Nanobody designs against a ChrR-like cupin domain

The starting design is a 113-residue nanobody set against a ChrR-like cupin domain-containing protein from Microbulbifer sp. A4B17, of which the sequence here may be just one domain. The structures and the effects on binding all come from a prediction model, so they are presumably fair guesses, but nothing has been measured.

Target sequence: MVILFKLKKGLGLHSHYHSGFTTAHTIQGKWIYKEKPENVFIPGSFDLEYPGTMHTVEILSEEPVLMFARIQGGFLFVDDMENGNIEMYQDAFYFYSEAKEYYEKSNREMLSHLHKISIASEKSLT

Starting nanobody: DVQLQASGGGSVQAGGSLRLSCVASQNIFSLGSMGWYRQVPGSQRERVALIYRGRIIYAGSVEGRFTISRDNAKNSIYLQMNNLKPEDSAVYYCRALRMSEYWGQGTQVTVSS

A model of the two together, with the target as the first chain:
Amino acid sequence: MVILFKLKKGLGLHSHYHSGFTTAHTIQGKWIYKEKPENVFIPGSFDLEYPGTMHTVEILSEEPVLMFARIQGGFLFVDDMENGNIEMYQDAFYFYSEAKEYYEKSNREMLSHLHKISIASEKSLT
Amino acid sequence: DVQLQASGGGSVQAGGSLRLSCVASQNIFSLGSMGWYRQVPGSQRERVALIYRGRIIYAGSVEGRFTISRDNAKNSIYLQMNNLKPEDSAVYYCRALRMSEYWGQGTQVTVSS
């Protein structure tokens, strides 16, 4: 799946790993993996993540981080870095289900805009 | 941003019951993984119960006594606490995980013997 993230300070990504390869390109802002804080990502930074690498994303900049990510499979969020027990799996099907629930609760019509989009190629749903 | 408001805490005698409620803000229609944590002063927060897409997980110390439930239409989760024991006394926090963690301010539960 392909996602454009907008991540605000204090709202990074909880500890997780991916079931496949992930690439990320930083467009705006400054962020780190908490596990390697000496490695700072800035605009133009490219990141490649192998499957099973556990990490935690922290936003350092006051401006939101914008990053373009290609995620093979999805997110496996864990309880914490120490235990590493899977709490939640989020993939393209999860994000599609979330979008559908949003349109239903907001009484907005989804089918006119999104019914032609492949679940595997959906952008950020919020 | 997600805002979580927990309520329903209070004081009860051992063997009593309480029902906690947690409501999410109007800006979130999906709750992701949601649950209840508790904390005694000087200790780390411990996971009490989680709910995610029909999966439910309880801490061993509360299994059979506590029941978590979710109402998606109200953006709310609940914790029914039965047969309360003095060791259940803690501040109870509602928590949501949707890529990031979101925490409520907590509600005090006090169980006297």

Numbering runs sequentially along each chain rather than by an antibody scheme, and residues belong to the nanobody unless marked as the target's.

CDR3 makes most of the contacts. M99 nestles among target F5, L13, F75, F77 and F95, and its backbone hydrogen-bonds to that of target H14. S100 hydrogen-bonds to the backbone of target L11 and G12, while Y102 leans on target L11 and E101 on target H14. L97 lies against target H14, E87 and M88, and R95 and R98 form salt bridges with target E87 and E98, respectively.

From CDR1, S33 hydrogen-bonds to target E87 and S30 touches target E98. In CDR2, L50 meets target E87, R53 meets target Y94, and Y52 rests on target M88 while hydrogen-bonding to the backbone of target Y89. Each design is made from, and compared with, the best one so far, which I call the template.

1. L31F changes a CDR1 leucine that has no steady contact with the target. The design is predicted to bind better and becomes the template. F31 lies along a target helix, against Y94, S97, E98 and E101, and makes a backbone hydrogen bond to target Y94. Elsewhere, D1 gains a salt bridge to target K8 and R53 leaves target Y94. The broad, flat ring probably covers a helical surface that leucine could not settle on.

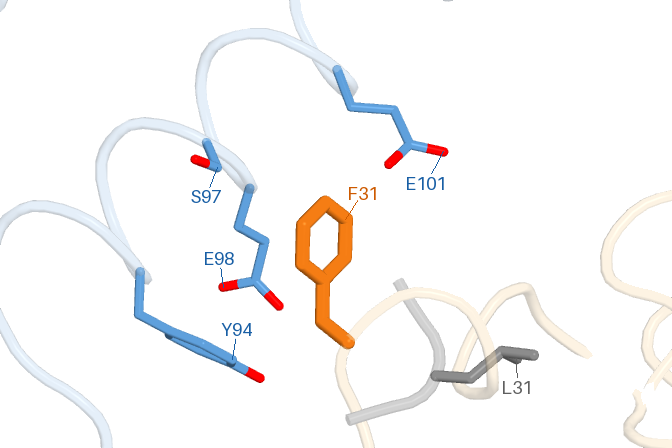
L31F beside target Y94, S97, E98 and E101, with the old side chain in gray, the new one in orange and target residues in blue. Dashes in these pictures mark polar contacts in a single prediction; a bond that most other predictions lack is treated as absent in the text.

2. I28E/L50Y/I57N replaces the leucine touching target E87 and two isoleucines with no steady contacts. By the model this design is more likely to bind, so all three mutations go into the template. Y50 keeps the contact with target E87 and reaches target D79, to which it hydrogen-bonds. E28 only grazes target K105, and N57 target N85. Framework R47 gains a salt bridge to target D79, while D1 loses its own. Tyrosine seems a natural partner for this acidic patch, but the gain cannot be assigned to any one mutation.

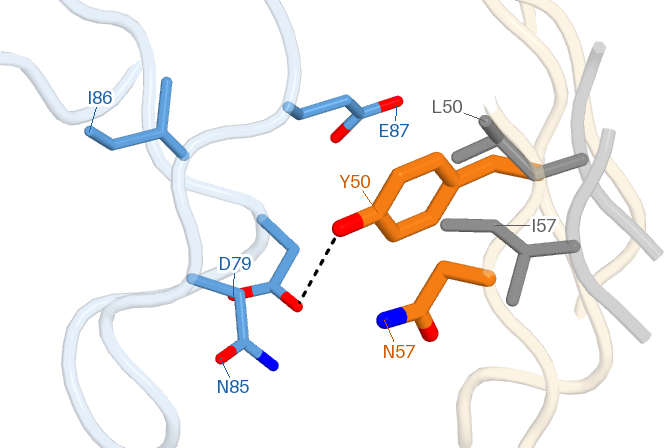
L50Y and I57N with target D79, N85, I86 and E87.

3. S33T/R55G/Y102F alters the serine bonded to target E87, an arginine that brushes target I86, and the tyrosine on target L11. The result is far inferior by the score, and the template stays. T33 still touches target E87 but has no hydrogen bond to it, G55 makes no steady contact, and F102 remains on target L11. Both R47 and Y50 lose target D79. Threonine's extra methyl group may disturb a tight polar site, though the other two mutations could share the blame.

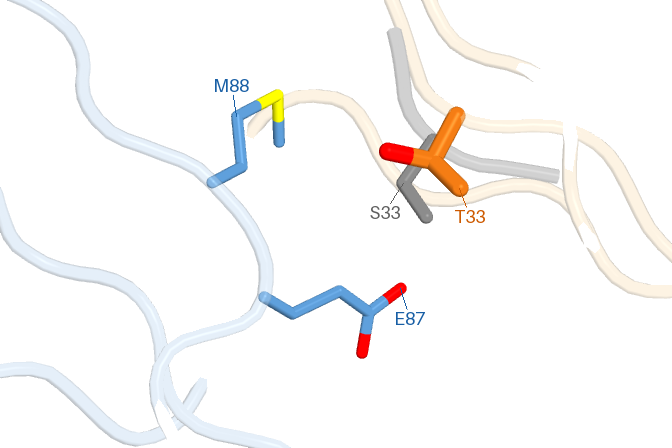
S33T next to target E87 and M88.

4. N27D/E101Q changes an asparagine at the fringe of target K105 and the glutamate lying against target H14. Predicted binding is about the same, and neither mutation is kept. D27 has no steady contact, Q101 stays against target H14, and Y52 loses its hydrogen bond to target Y89. Glutamine has nearly the shape of glutamate, which may be what counts beside the histidine.

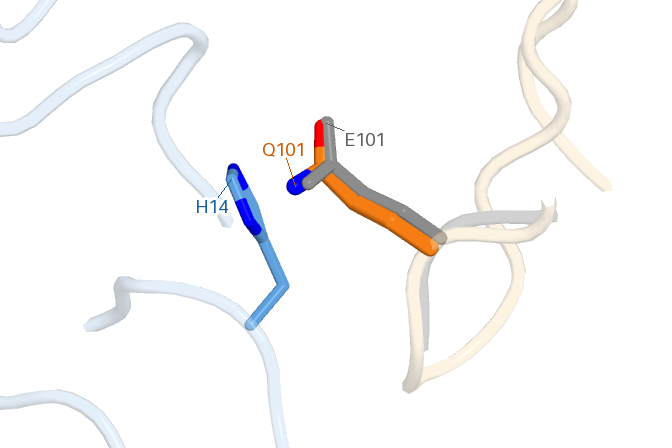
E101Q at target H14.

5. E101Q now comes alone, again replacing the glutamate on target H14. The model finds this design about as likely to bind as the template, which is retained. Here Q101 adds a hydrogen bond to target H14, while the bond from Y52 to target Y89 is again missing. The two changes may cancel, or both may be minor. Either way, position 101 does not appear to need a negative charge.

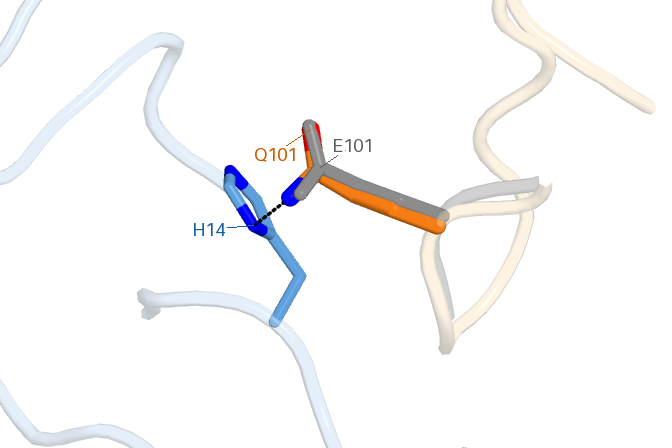
The single mutation E101Q beside target H14.

6. F31L/S100K takes the ring off the target helix and replaces the serine bonded to the backbone of target L11 and G12. This design is predicted to bind worse and is dropped. L31 once more has no steady contact. K100 still touches target L11, but hydrogen-bonds to the backbone of target G10 in place of the serine's partners. Given design 1, the missing ring is a likely cause, and the lysine's own effect is unresolved.

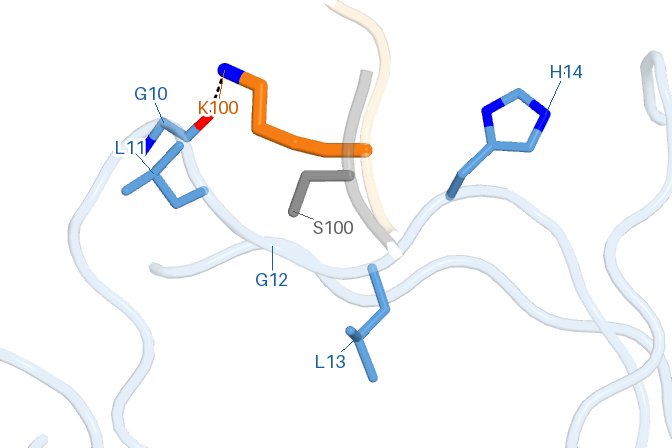
S100K along target G10, L11, G12, L13 and H14.

7. Y50H/Y52G/N57R changes three CDR2 residues: the tyrosine on target D79 and E87, the tyrosine on target M88 and Y89, and the asparagine near target N85. It is less likely to bind, by the model, so the template stands. H50 touches only target E87, and G52 and R57 have no steady partners. CDR1 also seems to shift, as F31 loses target Y94 and S97, while E28 picks up target Y102 and F29 target E98. Stripping this much bulk from CDR2 may unseat the neighboring loop.

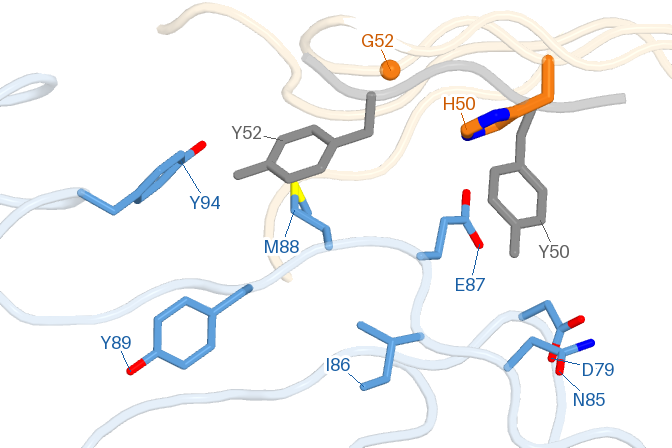
Y50H and Y52G with target D79, N85, I86, E87, M88, Y89 and Y94.

8. N27D by itself puts a negative charge where asparagine just reaches target K105. The score is essentially level, and the mutation is not carried forward. D27 does form a salt bridge with target K105 this time. Such a pair at the rim of an interface probably gains little over leaving both charges in water.

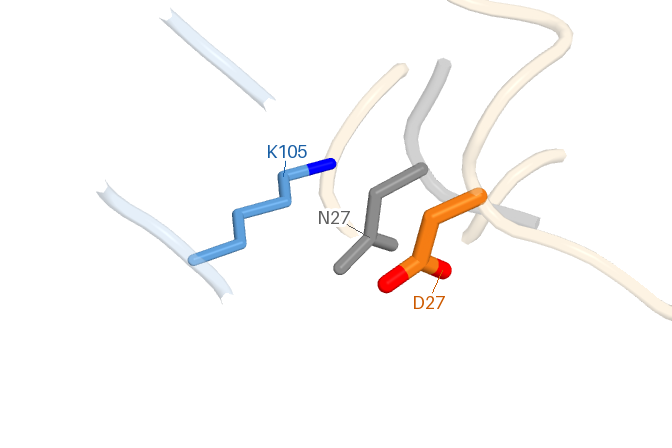
N27D near target K105.

9. F31W enlarges the ring lying on target Y94, S97, E98 and E101. There is no real change in predicted binding, so the template keeps phenylalanine. W31 preserves the same contacts and adds a hydrogen bond to target E101. The helix apparently accepts either aromatic residue, with phenylalanine already covering the useful surface.

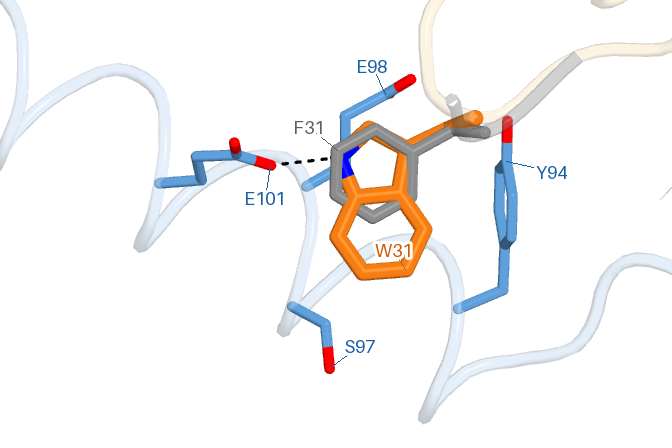
F31W against target Y94, S97, E98 and E101.

10. N27D/R98W pairs the mutation near target K105 with replacement of the arginine that salt-bridges target E98 and makes a backbone hydrogen bond to target Q90. The design is inferior by the score and is set aside. D27 again pairs with target K105. W98 lies against target E98 and hydrogen-bonds to it and to target Y94, but the arginine's salt bridge and bond to target Q90 are gone, and F31 loses target S97. Since N27D alone was neutral, R98W is the likely cause, suggesting that a positive charge suits this spot better than a bulky ring.

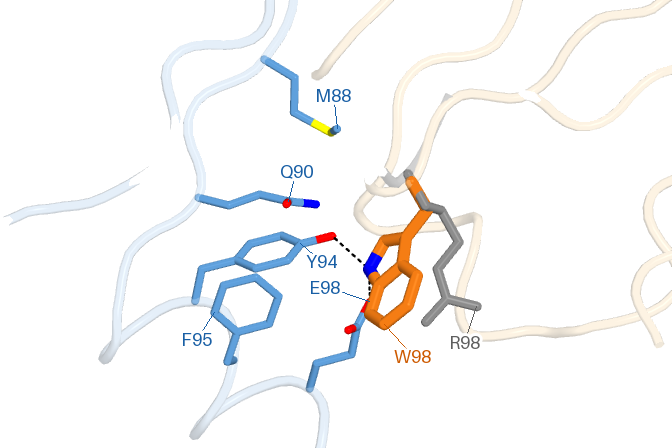
R98W among target M88, Q90, Y94, F95 and E98.

11. F31S/S100F swaps the residue types at two sites, the phenylalanine on the target helix and the serine bonded to target L11 and G12. The model predicts worse binding, and the template is unchanged. S31 makes only glancing contact with target M88, Y94 and E98. F100 spreads over target L7, L11, G12 and L13 but lacks the serine's hydrogen bonds, and Y52 loses its bond to target Y89. As in design 6, the lost ring at 31 could account for the result, so position 100 cannot be judged separately.

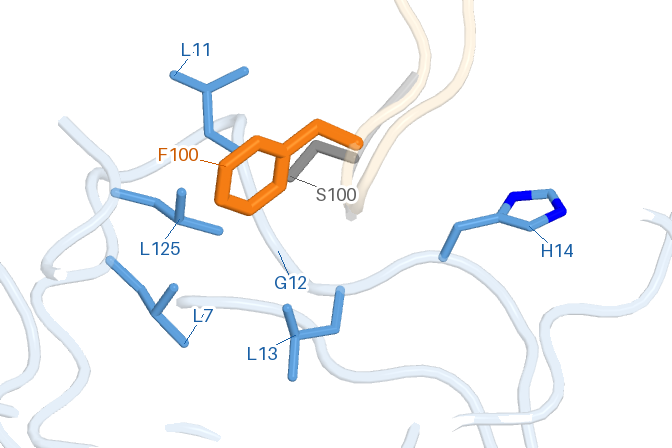
S100F with target L7, L11, G12, L13, H14 and L125.

12. R53N shortens a CDR2 arginine that touches target Y94 in the current template. The design comes out about even with the template and is not adopted. N53 has no steady contact, and the bond between Y52 and target Y89 drops out again. Both interactions therefore look dispensable.

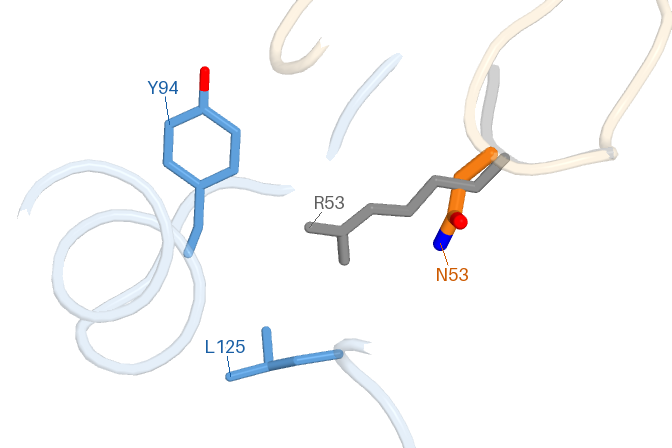
R53N near target Y94 and L125.

13. Y50L/Y52W restores leucine in place of the tyrosine on target D79 and E87, and enlarges the ring on target M88. By the model, binding is about as likely as before, and the template stays. L50 touches only target E87. W52 lies against target M88 and Y89 without the hydrogen bond, and L97 trades target E87 for target F77. Either the bond to target D79 is worth little or the tryptophan makes up for it. Set beside design 7, this hints that a ring at 52 is useful.

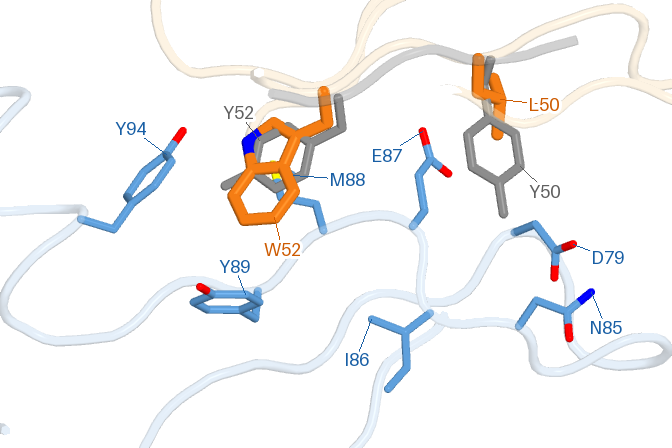
Y50L and Y52W with target D79, N85, I86, E87, M88, Y89 and Y94.

14. G32T/E101Q changes a CDR1 glycine that skims target M88 and Y94, along with the glutamate on target H14. This design is superior by the score and becomes the template, with both mutations. Q101 hydrogen-bonds to target H14 and Y52 loses its bond to target Y89, as in design 5. T32 itself hardly touches target M88, but S33 now rests on that residue and E28 on target E98 and Y102. Because E101Q alone was neutral, G32T is probably responsible, alone or in combination with it. Replacing a flexible glycine may hold CDR1 in a better-fitting shape.

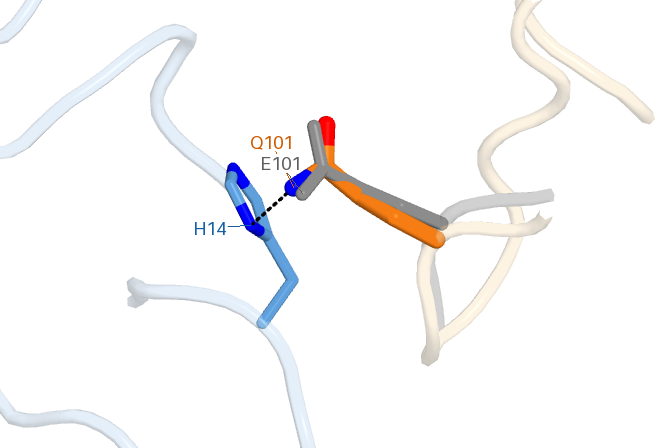
E101Q and its target neighbor H14.

15. S33M/Y52H/Y102I replaces the serine on target E87 and M88, the tyrosine on target M88, and the tyrosine on target L11. It is predicted to bind far worse, and none of the mutations is kept. All three new residues touch the same partners as before, but M33 does not hydrogen-bond to target E87. Y50 loses target D79 and E87, while R47 gains a salt bridge to target E87 and R98 lies closer along target E98. A larger residue at 33 may displace Y50, as it may have in design 3. Both designs also change Y102, however, so that position remains a suspect.

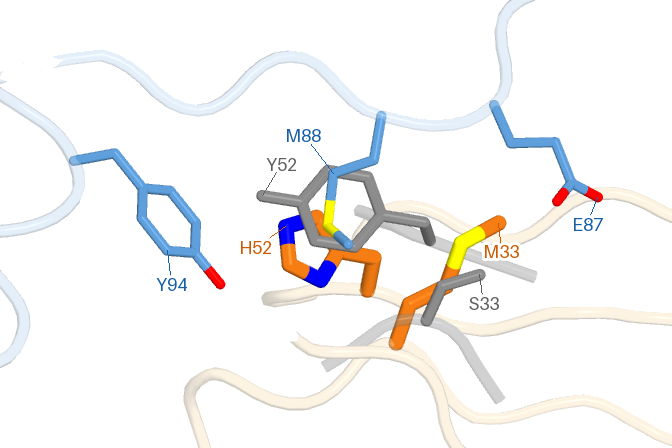
S33M and Y52H with target E87, M88 and Y94.

16. E28I returns isoleucine to a position where glutamate now touches target E98, E101 and Y102, close to the like charge of target E101. Predicted binding hardly differs, so the template keeps E28. I28 holds on to target E98 and Y102, N27 gains a backbone hydrogen bond to target K105, and R98 adds contact with target E98. Removing the apparent repulsion brings no benefit, perhaps because water screens it at this edge.

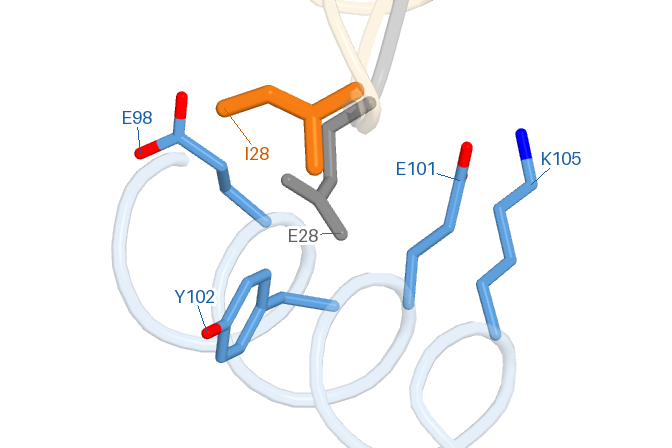
E28I beside target E98, E101, Y102 and K105.

The best overall is design 14, which carries I28E/L31F/G32T/L50Y/I57N/E101Q. It is predicted to bind far better than the starting nanobody, and the model is confident of its interface.

Final nanobody: DVQLQASGGGSVQAGGSLRLSCVASQNEFSFTSMGWYRQVPGSQRERVAYIYRGRINYAGSVEGRFTISRDNAKNSIYLQMNNLKPEDSAVYYCRALRMSQYWGQGTQVTVSS

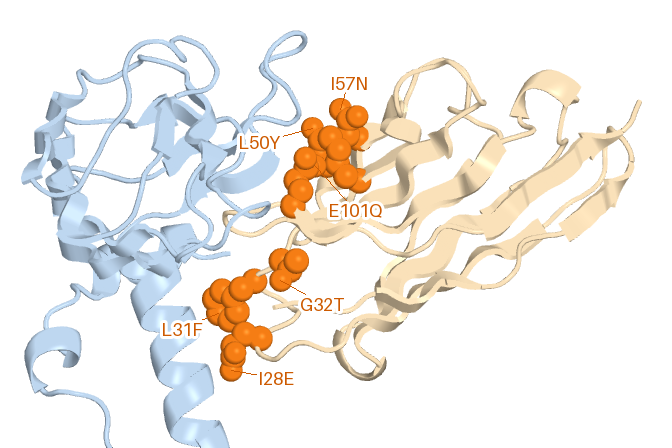
The whole final complex, with the target in pale blue, the nanobody in pale orange and the side chains that differ from the start as orange spheres.

For this target, the predictions favor an aromatic residue at 31, phenylalanine or tryptophan, covering target Y94, S97, E98 and E101. They favor arginine at 98 opposite target E98 and, probably for loop shape, threonine over glycine at 32. The hydrophobic M99 fills the pocket around target F5, L13, F75, F77 and F95, with L97 nearby and R95 paired with target E87. These three look central, although none was varied.

The predictions also support keeping a small hydrogen-bonding serine at 33 for target E87, a ring at 52 over target M88, and S100 and Y102 at target L11, with the caveat that these were only changed alongside other residues. Tyrosine at 50 suits target D79, but leucine serves when paired with W52. Positions 27, 28, 53 and 101 tolerate the alternatives tried, and an extra salt bridge or hydrogen bond does not by itself improve predicted binding. The changes to avoid, by the model, are losing the ring at 31, putting tryptophan at 98, stripping both CDR2 tyrosines, and enlarging S33 while replacing Y102.